# Designing a minibinder for a rhodanese domain-containing protein

The target is a rhodanese domain-containing protein from Alphaproteobacteria.

Target sequence: MVAQFNFRLILYLLLFFTFHTTLISEDKMDNLNIDIKTAVKNYNANELKIIDIRTLKEWKMTGIIPNSYLINMHNEDFSENINFLEKVKKIINENQKHDIAFICASGARSEIVASYFKEKNYANIFNIPKGILGKSKDGWLFLGYPIESYIDKNGN

Starting binder sequence: MSPDQKDLSKAAEKLHIRRGEFKEELKEAKKALADADDGDTDEADLLRHKIRVLENEIIIAARN

In silico complex, binder last:
């Protein structure tokens, strides 16, 4: 009698916990991506801050989004920037009242970074899945959204 | 390297499996540029930029 009651209670708690955990995980993943048209609208309204995680070479090739934060995920030799997370966390902490979106060339790198912060329970973190380039004229650059020349602040 | 940076590095290994997608996009962009009428249009300039960035993205994906 007692053993059977405890088994049913344990099973119910396990099913409830599993269902609750799954539902929370789905909500985080469903909210990961921000549509690029919504991103530019909120960026123009000063409601969204953008972190561009591309390389210096990429910033020079295409230009950058004005007022975006430029924090390279990879160095110019394509090794990992060991200071990347520290720099990103600083920007997030300085902008806790804003939504923050990550952008890269095609959304792949930025999806990984945005997912990392969502899994660490950071709020208001998004990925711009189309990126700067997009796949079919649907990226930030091809849509004609704001872009400015990159100017190297240490010598150019 | 911090423990959090190591976790991100492991997650970024997924970029390696997307390298094939970037190579296909590069091939398509080169074809679109070759099909452009005069090669001096704004569209052709944007395609040249896309090609250079895709080449860089393939290199990054190969290292992760």
């Amino acid at each position: 009698m007692v053993a059977q009651f405890n088994f049913r209670l344990i099973l119910y708690l396990l099913l409830f916990f599993t269902f609750h955990t799954t539902l929370i995980s789905e909500d985080k993943m469903d909210n990961l991506n921000i549509d690029i048209k919504t991103a530019v609208k909120n960026y123009n309204a000063n409601e969204l801050k953008i972190i561009d995680i591309r390389t210096l070479k990429e910033w020079k090739m295409t230009g950058i989004i004005p007022n975006s934060y430029l924090i390279n995920m990879h160095n110019e030799d394509f090794s990992e920037n060991i200071n990347f997370l520290e720099k990103v966390k600083k920007i997030i902490n300085e902008n806790q009242k804003h939504d923050i979106a990550f952008i890269c060339a095609s959304g792949a790198r930025s999806e990984i970074v945005a997912s990392y912060f969502k899994e660490k329970n950071y709020a208001n973190i998004f990925n711009i899945p189309k990126g700067i380039l997009g796949k079919s004229k649907d990226g930030w650059l091809f849509l004609g959204y704001p872009i400015e020349s990159y100017i190297d602040k240490n010598g150019n | 390297m911090s423990p959090d940076q190591k976790d991100l590095s492991k997650a970024a290994e997924k970029l390696h499996i997307r390298r094939g997608e970037f190579k296909e996009e590069l091939k398509e962009a080169k074809k679109a540029l070759a099909d452009a009428d005069d090669g001096d249009t704004d569209e052709a300039d944007l395609l040249r930029h896309k090609i250079r960035v895709l080449e860089n993205e393939i290199i990054i994906a190969a290292r992760n």

Every structure and outcome here is a computed prediction, and none has been confirmed by experiment.

## Candidate 1

Problem: What does Q5Y/K50E/R63W, spanning both binder helices and the tail, do to the starting design?

Solution: Predicted affinity decreases. Originally, binder Gln5 and Lys50 hydrogen-bond to the backbone of target Leu85 and Lys135, respectively, and Arg63 to that of target Asp77. Bulky rings and a reversed charge may disrupt these bonds, but the new complex is too uncertain to tell.

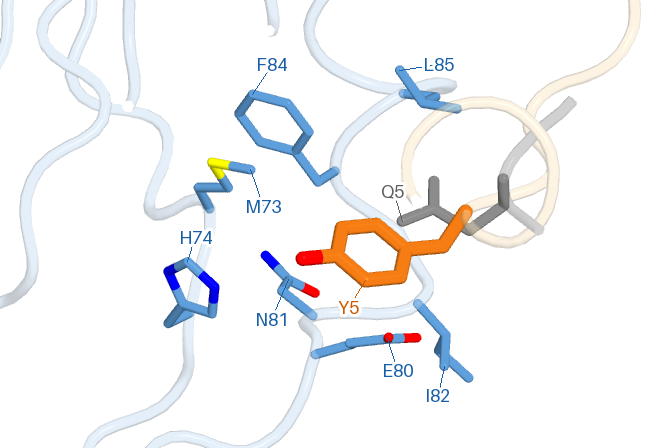
Q5Y near target Ile82, Phe84 and Leu85, with the old side chain gray, the new one orange and target residues blue. In every panel, a dashed line is a polar contact in that particular model; the text follows the consensus of the predictions, so the two can differ.

## Candidate 2

Problem: How does the starting design respond to Q5E/L47E, which adds an acid to each helix?

Solution: The pair is predicted to be harmful, and no reliable binding position emerges. Binder Gln5 lies against target Ile82 and Leu85, where a charge may be unwelcome. Binder Leu47 has no consistent contact, though its mutation could also contribute.

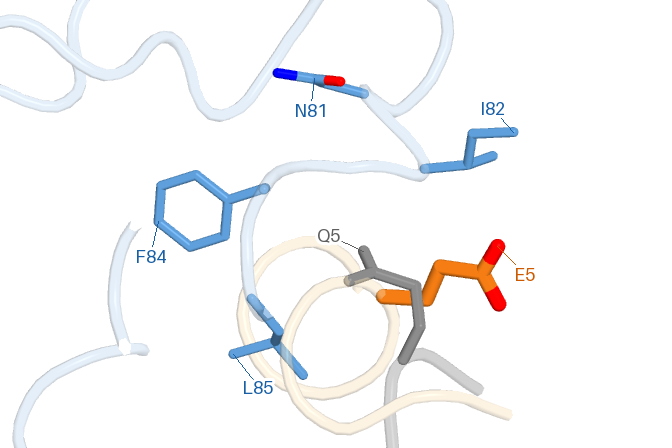
Q5E overlaid on the earlier pose, near target Ile82 and Leu85.

## Candidate 3

Problem: What follows from M1L/L8I, at the binder's tip and in helix 1?

Solution: Predicted affinity decreases, so the starting design stays. Binder Met1 only grazes the target, whereas Leu8 nestles among target Phe84, Leu85, Val113 and Tyr116. Isoleucine branches closer to the backbone and may fit poorly, although the new placement is unreliable.

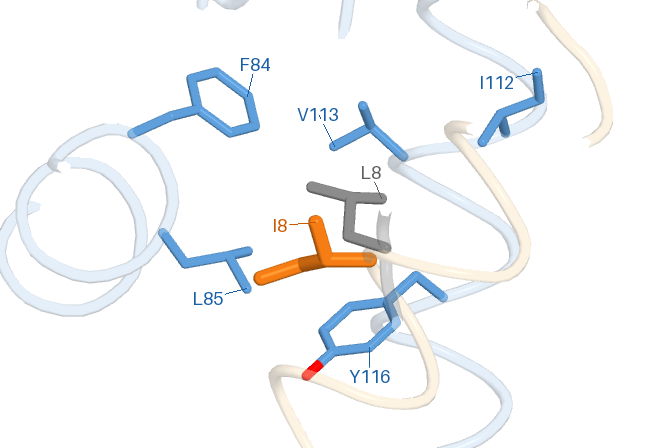
L8I overlaid on the earlier pose, near target Phe84, Leu85, Val113 and Tyr116.

## Candidate 4

Problem: What happens with A11L/A12G in helix 1, together with I59K in helix 2?

Solution: Predicted affinity increases greatly, and this becomes the best design so far. Binder Ala11 hardly reaches target Ile112, but Leu11 meets Met73, Ile112 and Tyr116, plausibly burying more hydrophobic surface. Binder Gly12 brushes target Glu80, and Lys59 keeps isoleucine's contact with target Phe78.

Nearby, binder Asp7 gains a hydrogen bond to target Tyr116, while binder Leu8 shifts toward target Glu80 and Ile82. No single mutation can be given the credit.

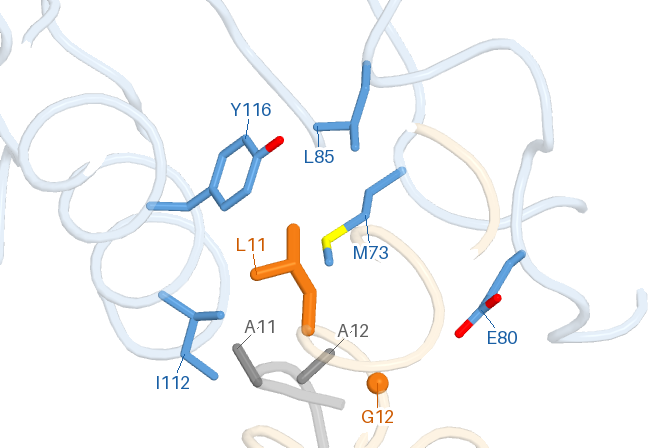
A11L/A12G near target Met73, Glu80, Ile112 and Tyr116.

## Candidate 5

Problem: How does L8F/E57P/R63Y, in both helices and the tail, compare with the best design so far?

Solution: It is predicted to be very harmful, leaving the binder's position unresolved. Proline removes binder Glu57's salt bridge with target Arg109 and tends to break helices. Phenylalanine may also crowd binder Leu8's site beside target Glu80 and Ile82. Binder Arg63 has no stable contact left to lose.

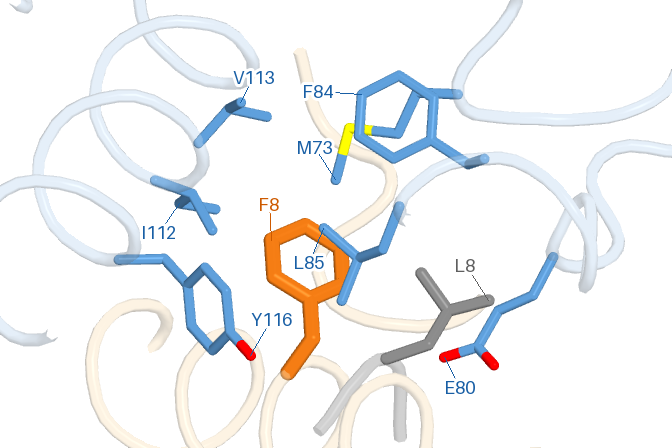
L8F near target Glu80, Phe84, Leu85 and Tyr116.

## Candidate 6

Problem: What is the effect of L15Q/D40E/K59L, in helix 1, the connecting loop and helix 2?

Solution: Predicted affinity decreases sharply. Binder Leu15 rests against target Arg109 and Ile112, a contact that polar glutamine may support poorly. Binder Asp40 has no regular partner, and Lys59 touches target Phe78. Without a trustworthy new structure, the cause stays open.

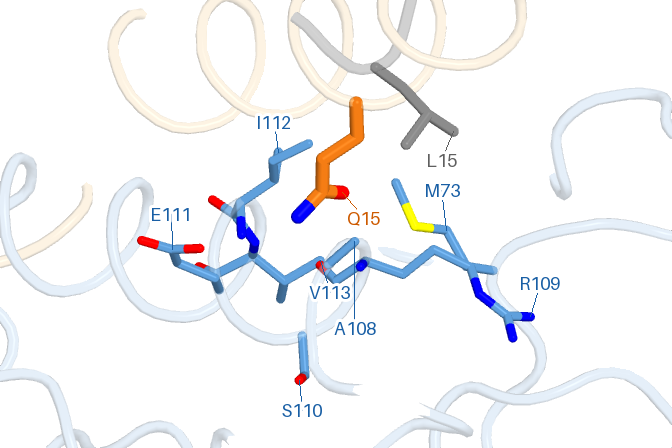
L15Q overlaid on the earlier pose, near target Arg109 and Ile112.

## Candidate 7

Problem: What does A36L/E55Q, in the connecting loop and helix 2, do?

Solution: The pair is predicted to be helpful and joins the best design so far. Neither binder position makes a lasting target contact before or after, so contacts do not explain the gain. An effect on the binder's own fold or charge is possible.

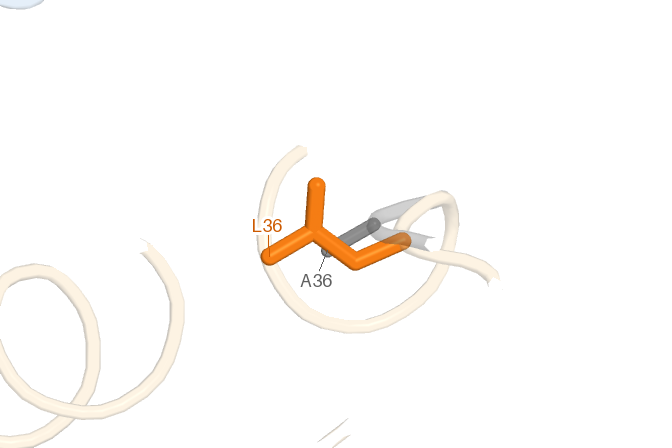
A36L, with no target residue close enough to be drawn.

## Candidate 8

Problem: How does the binder fare with L8R/L11Q in helix 1 and L46I in helix 2?

Solution: A large decrease in affinity is predicted, with no dependable complex. Binder Leu8 touches target Glu80 and Ile82, Leu11 covers target Met73, Ile112 and Tyr116, and Leu46 meets target Leu141 and Phe142. Charged and polar replacements probably suit the largely hydrophobic helix 1 site badly, though Ile46 may share the blame.

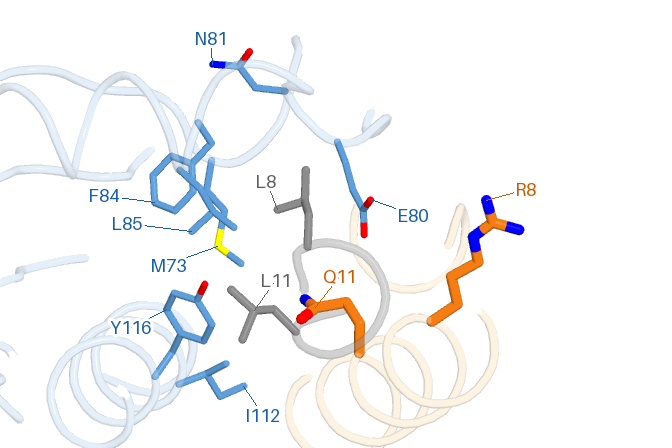
L8R/L11Q overlaid on the earlier pose, near target Met73, Ile112 and Tyr116.

## Candidate 9

Problem: What comes of D4A/E25L, which removes two acids from helix 1?

Solution: These mutations are predicted to be strongly harmful. Binder Asp4 lies against target Leu85 and forms a salt bridge with Lys89, whereas alanine only skims Leu85. Binder position 25 trades a faint contact with target Ser106 for one with Lys135. Losing the polar link to Lys89 is a plausible cause, but it is not tested alone.

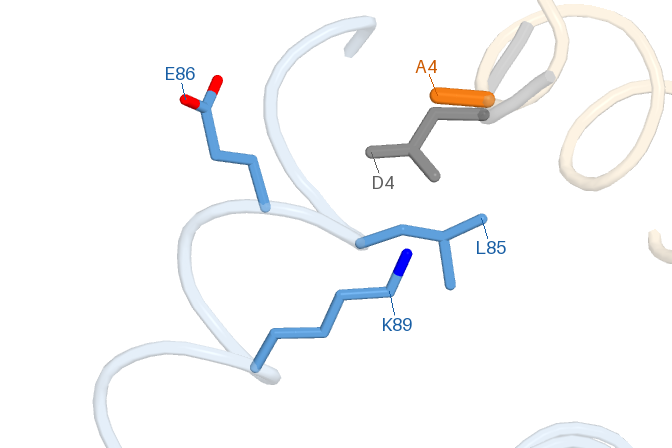
D4A near target Leu85, Glu86 and Lys89.

## Candidate 10

Problem: How does K14R/L15Q in helix 1, plus E43Y in helix 2, affect the design?

Solution: Predicted affinity decreases steeply, and the binder cannot be placed with confidence. Binder Lys14 and Leu15 both contact target Ile112, and tyrosine cannot reproduce binder Glu43's salt bridge with target Lys137. L15Q also appears in candidate 6, which strengthens the suspicion that this position needs a hydrophobic side chain.

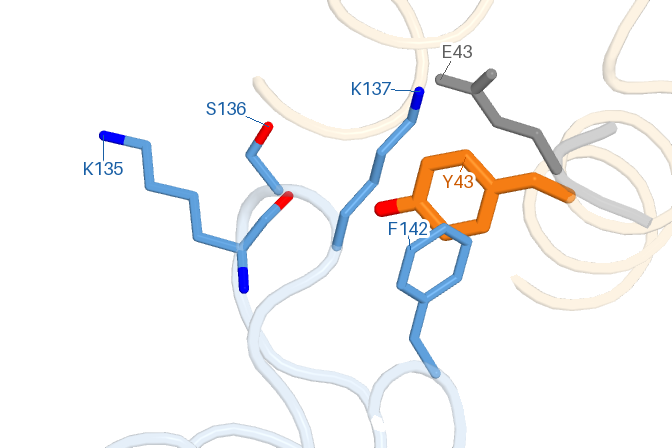
E43Y overlaid on the earlier pose, near target Lys137 and Phe142.

## Candidate 11

Problem: What happens when L8I/L15N replaces two leucines in helix 1?

Solution: The candidate is predicted to be very harmful. The binder adopts a different pose, with its position 8 moving from target Glu80 and Ile82 to Leu141 and Phe142. Binder Asn15 leaves target Arg109 and Ile112 and only grazes residues such as Ala105 and Leu133. The leucines may therefore help hold helix 1 in place.

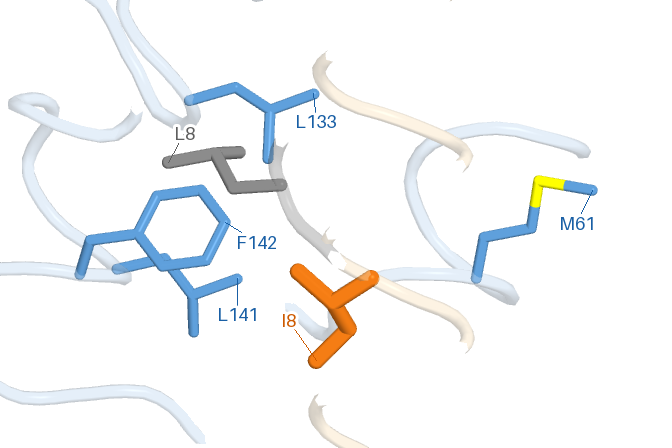
L8I near target Leu141 and Phe142, with the old binder overlaid on the new pose.

## Candidate 12

Problem: What is the result of E21K/K23I, further along helix 1?

Solution: Predicted affinity increases, making this the best design so far. Neither position, old or new, consistently touches the target, so the effect is probably indirect. Binder Glu25 and Asp45 gain salt bridges with target Lys135 and Lys137, respectively. Some contacts disappear, including that between binder Leu11 and target Met73.

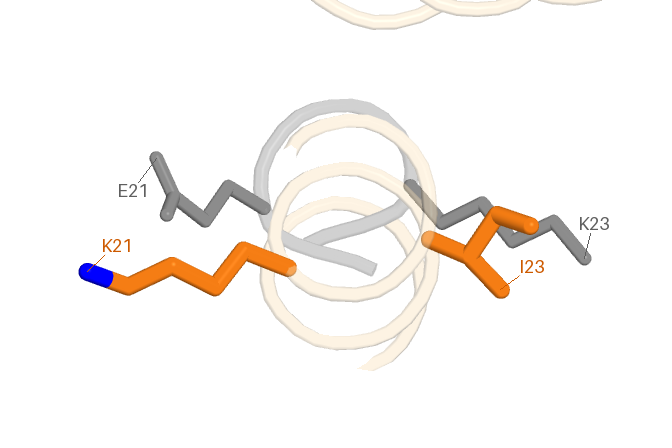
E21K/K23I, with no target residue close enough to be drawn.

## Candidate 13

Problem: What does L11A/G12A, which restores the original helix 1 alanines, do?

Solution: Predicted affinity decreases markedly. Binder Ala11 scarcely reaches target Ile112 and Tyr116, which leucine covers, and Ala12 brushes target Met73 and Ile112 instead of Glu80. Binder Asp7 also loses its hydrogen bond to target Tyr116. Since binder Lys59 is still present, this supports the Leu11 and Gly12 pair as a source of candidate 4's gain, without separating the two.

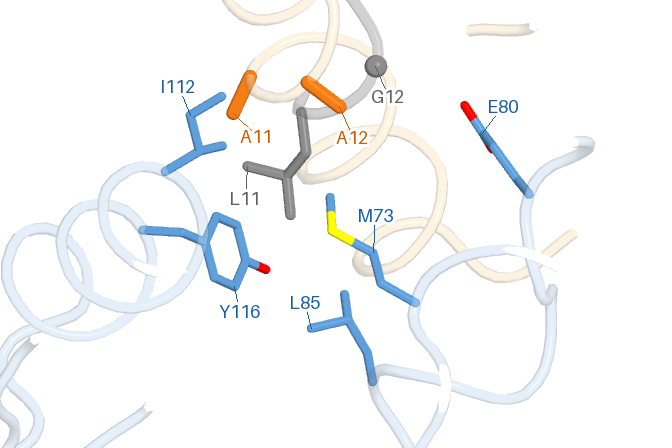
L11A/G12A near target Met73, Ile112 and Tyr116.

## Candidate 14

Problem: How does the design take S9K in helix 1 with H49Y/K50L in helix 2?

Solution: The combination is predicted to be highly harmful. Binder His49 hydrogen-bonds to the backbone of target Gly134 and lies along Lys135, Ser136, Lys137 and Phe142. Tyrosine, perhaps too large here, makes only glancing contact with target Met61 and Leu133. The bridge from binder Asp45 to target Lys137 is also lost, while binder positions 9 and 50 remain marginal.

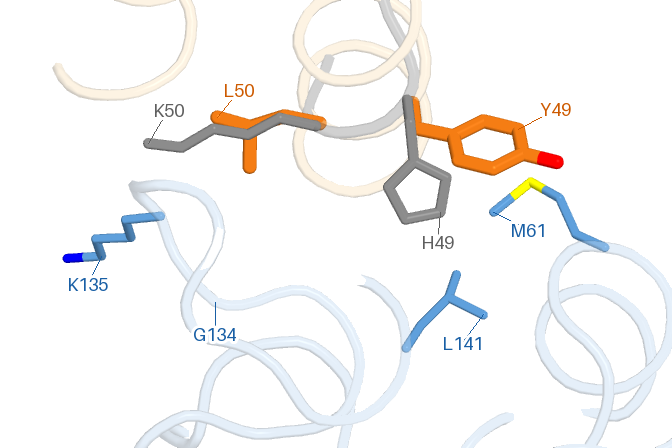
H49Y/K50L near target Met61, Gly134 and Lys135, with the old binder overlaid on the new pose.

## Candidate 15

Problem: What follows when E25D/E57D shortens an acid in each helix?

Solution: Predicted affinity decreases. Binder Asp25 loses glutamate's salt bridge with target Lys135. Binder Asp57 keeps the bridge with target Arg109 but loses the hydrogen bond to Ser106. Target Lys137 also switches partners, from binder Asp45 to Glu43. With charge unchanged, shorter reach is a likely explanation.

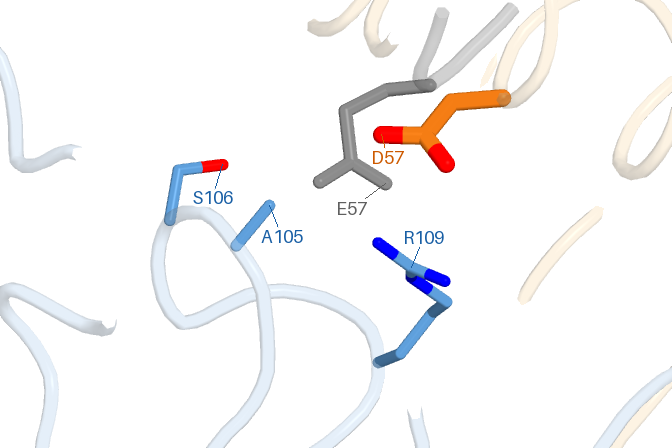
E57D near target Ala105, Ser106 and Arg109.

## Candidate 16

Problem: What is the effect of D4N/L11I in helix 1?

Solution: The pair is predicted to be harmless, but brings no clear gain and is not kept. Binder Asn4 replaces the salt bridge to target Lys89 with a hydrogen bond. Binder Ile11 preserves the contacts with target Ile112 and Tyr116 and adds Leu85, while binder Lys14 gains a bridge to target Glu119. Similar chemistry seems sufficient at both mutated positions.

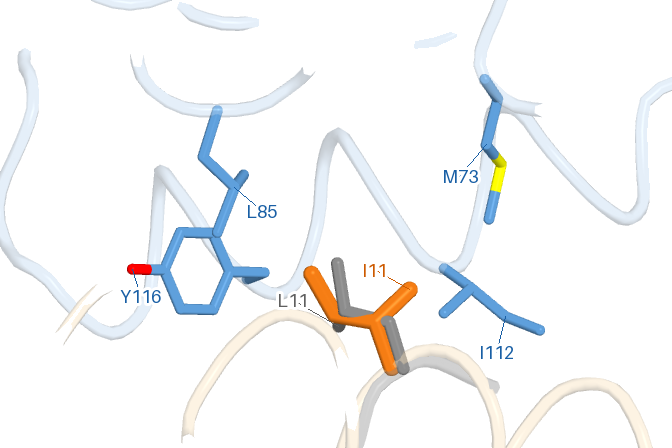
L11I near target Leu85, Ile112 and Tyr116.

## Candidate 17

Problem: How does R18K/K59A, with a mutation in each helix, compare with the best design so far?

Solution: Predicted affinity is essentially unchanged, and the mutations are not adopted. Binder Lys18 retains arginine's salt bridge with target Glu111 and also touches Ile112. Binder Ala59 still meets target Phe78, suggesting that lysine's length and charge are dispensable there.

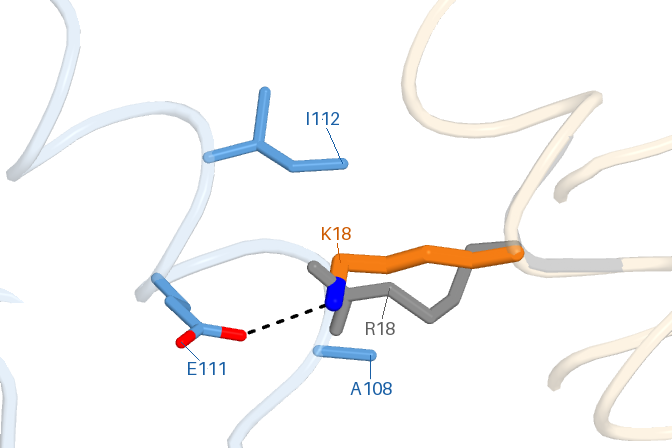
R18K near target Ala108, Glu111 and Ile112.

## What the target wants from a binder

The best design overall is candidate 12, which carries A11L/A12G/E21K/K23I/A36L/E55Q/I59K. Its modelled interface is confident, and its predicted affinity is far above that of the starting design.

Final binder sequence: MSPDQKDLSKLGEKLHIRRGKFIEELKEAKKALADLDDGDTDEADLLRHKIRVLQNEIKIAARN

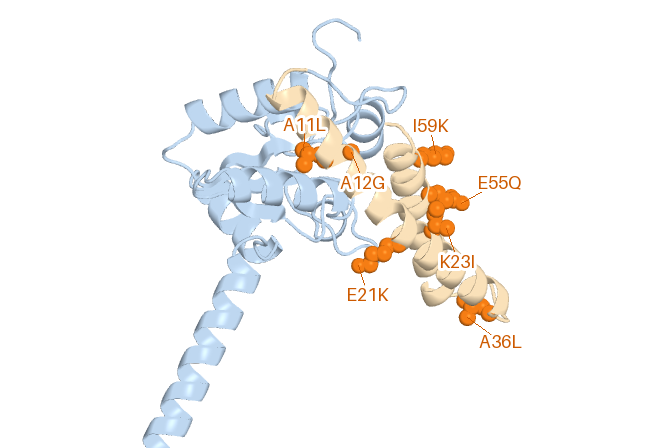
The final complex, with the target pale blue, the binder pale orange and side chains that differ from the start shown as orange spheres.

Most lessons are inferences from combined mutations. On helix 1, the predictions favor leucine at binder positions 8 and 15, and leucine or isoleucine at 11 with glycine at 12. This face covers target Ile82, Ile112 and Tyr116. Around it, they favor aspartate or asparagine at binder position 4 for target Lys89, a positive charge at 18 for target Glu111, and glutamate at 25 for target Lys135.

On helix 2, they favor binder His49 against the target loop around Gly134, and binder Glu57 reaching target Ser106 and Arg109. Binder Asp7, Phe22, Asp45, Val53, Asn56 and Ile60 also contribute contacts but are never varied. Binder position 59 appears tolerant.

The predictions argue against polar replacements for the helix 1 leucines, reshaping Leu8, restoring both alanines at 11 and 12, shortening the interface glutamates, tyrosine at 49 and proline within helix 2.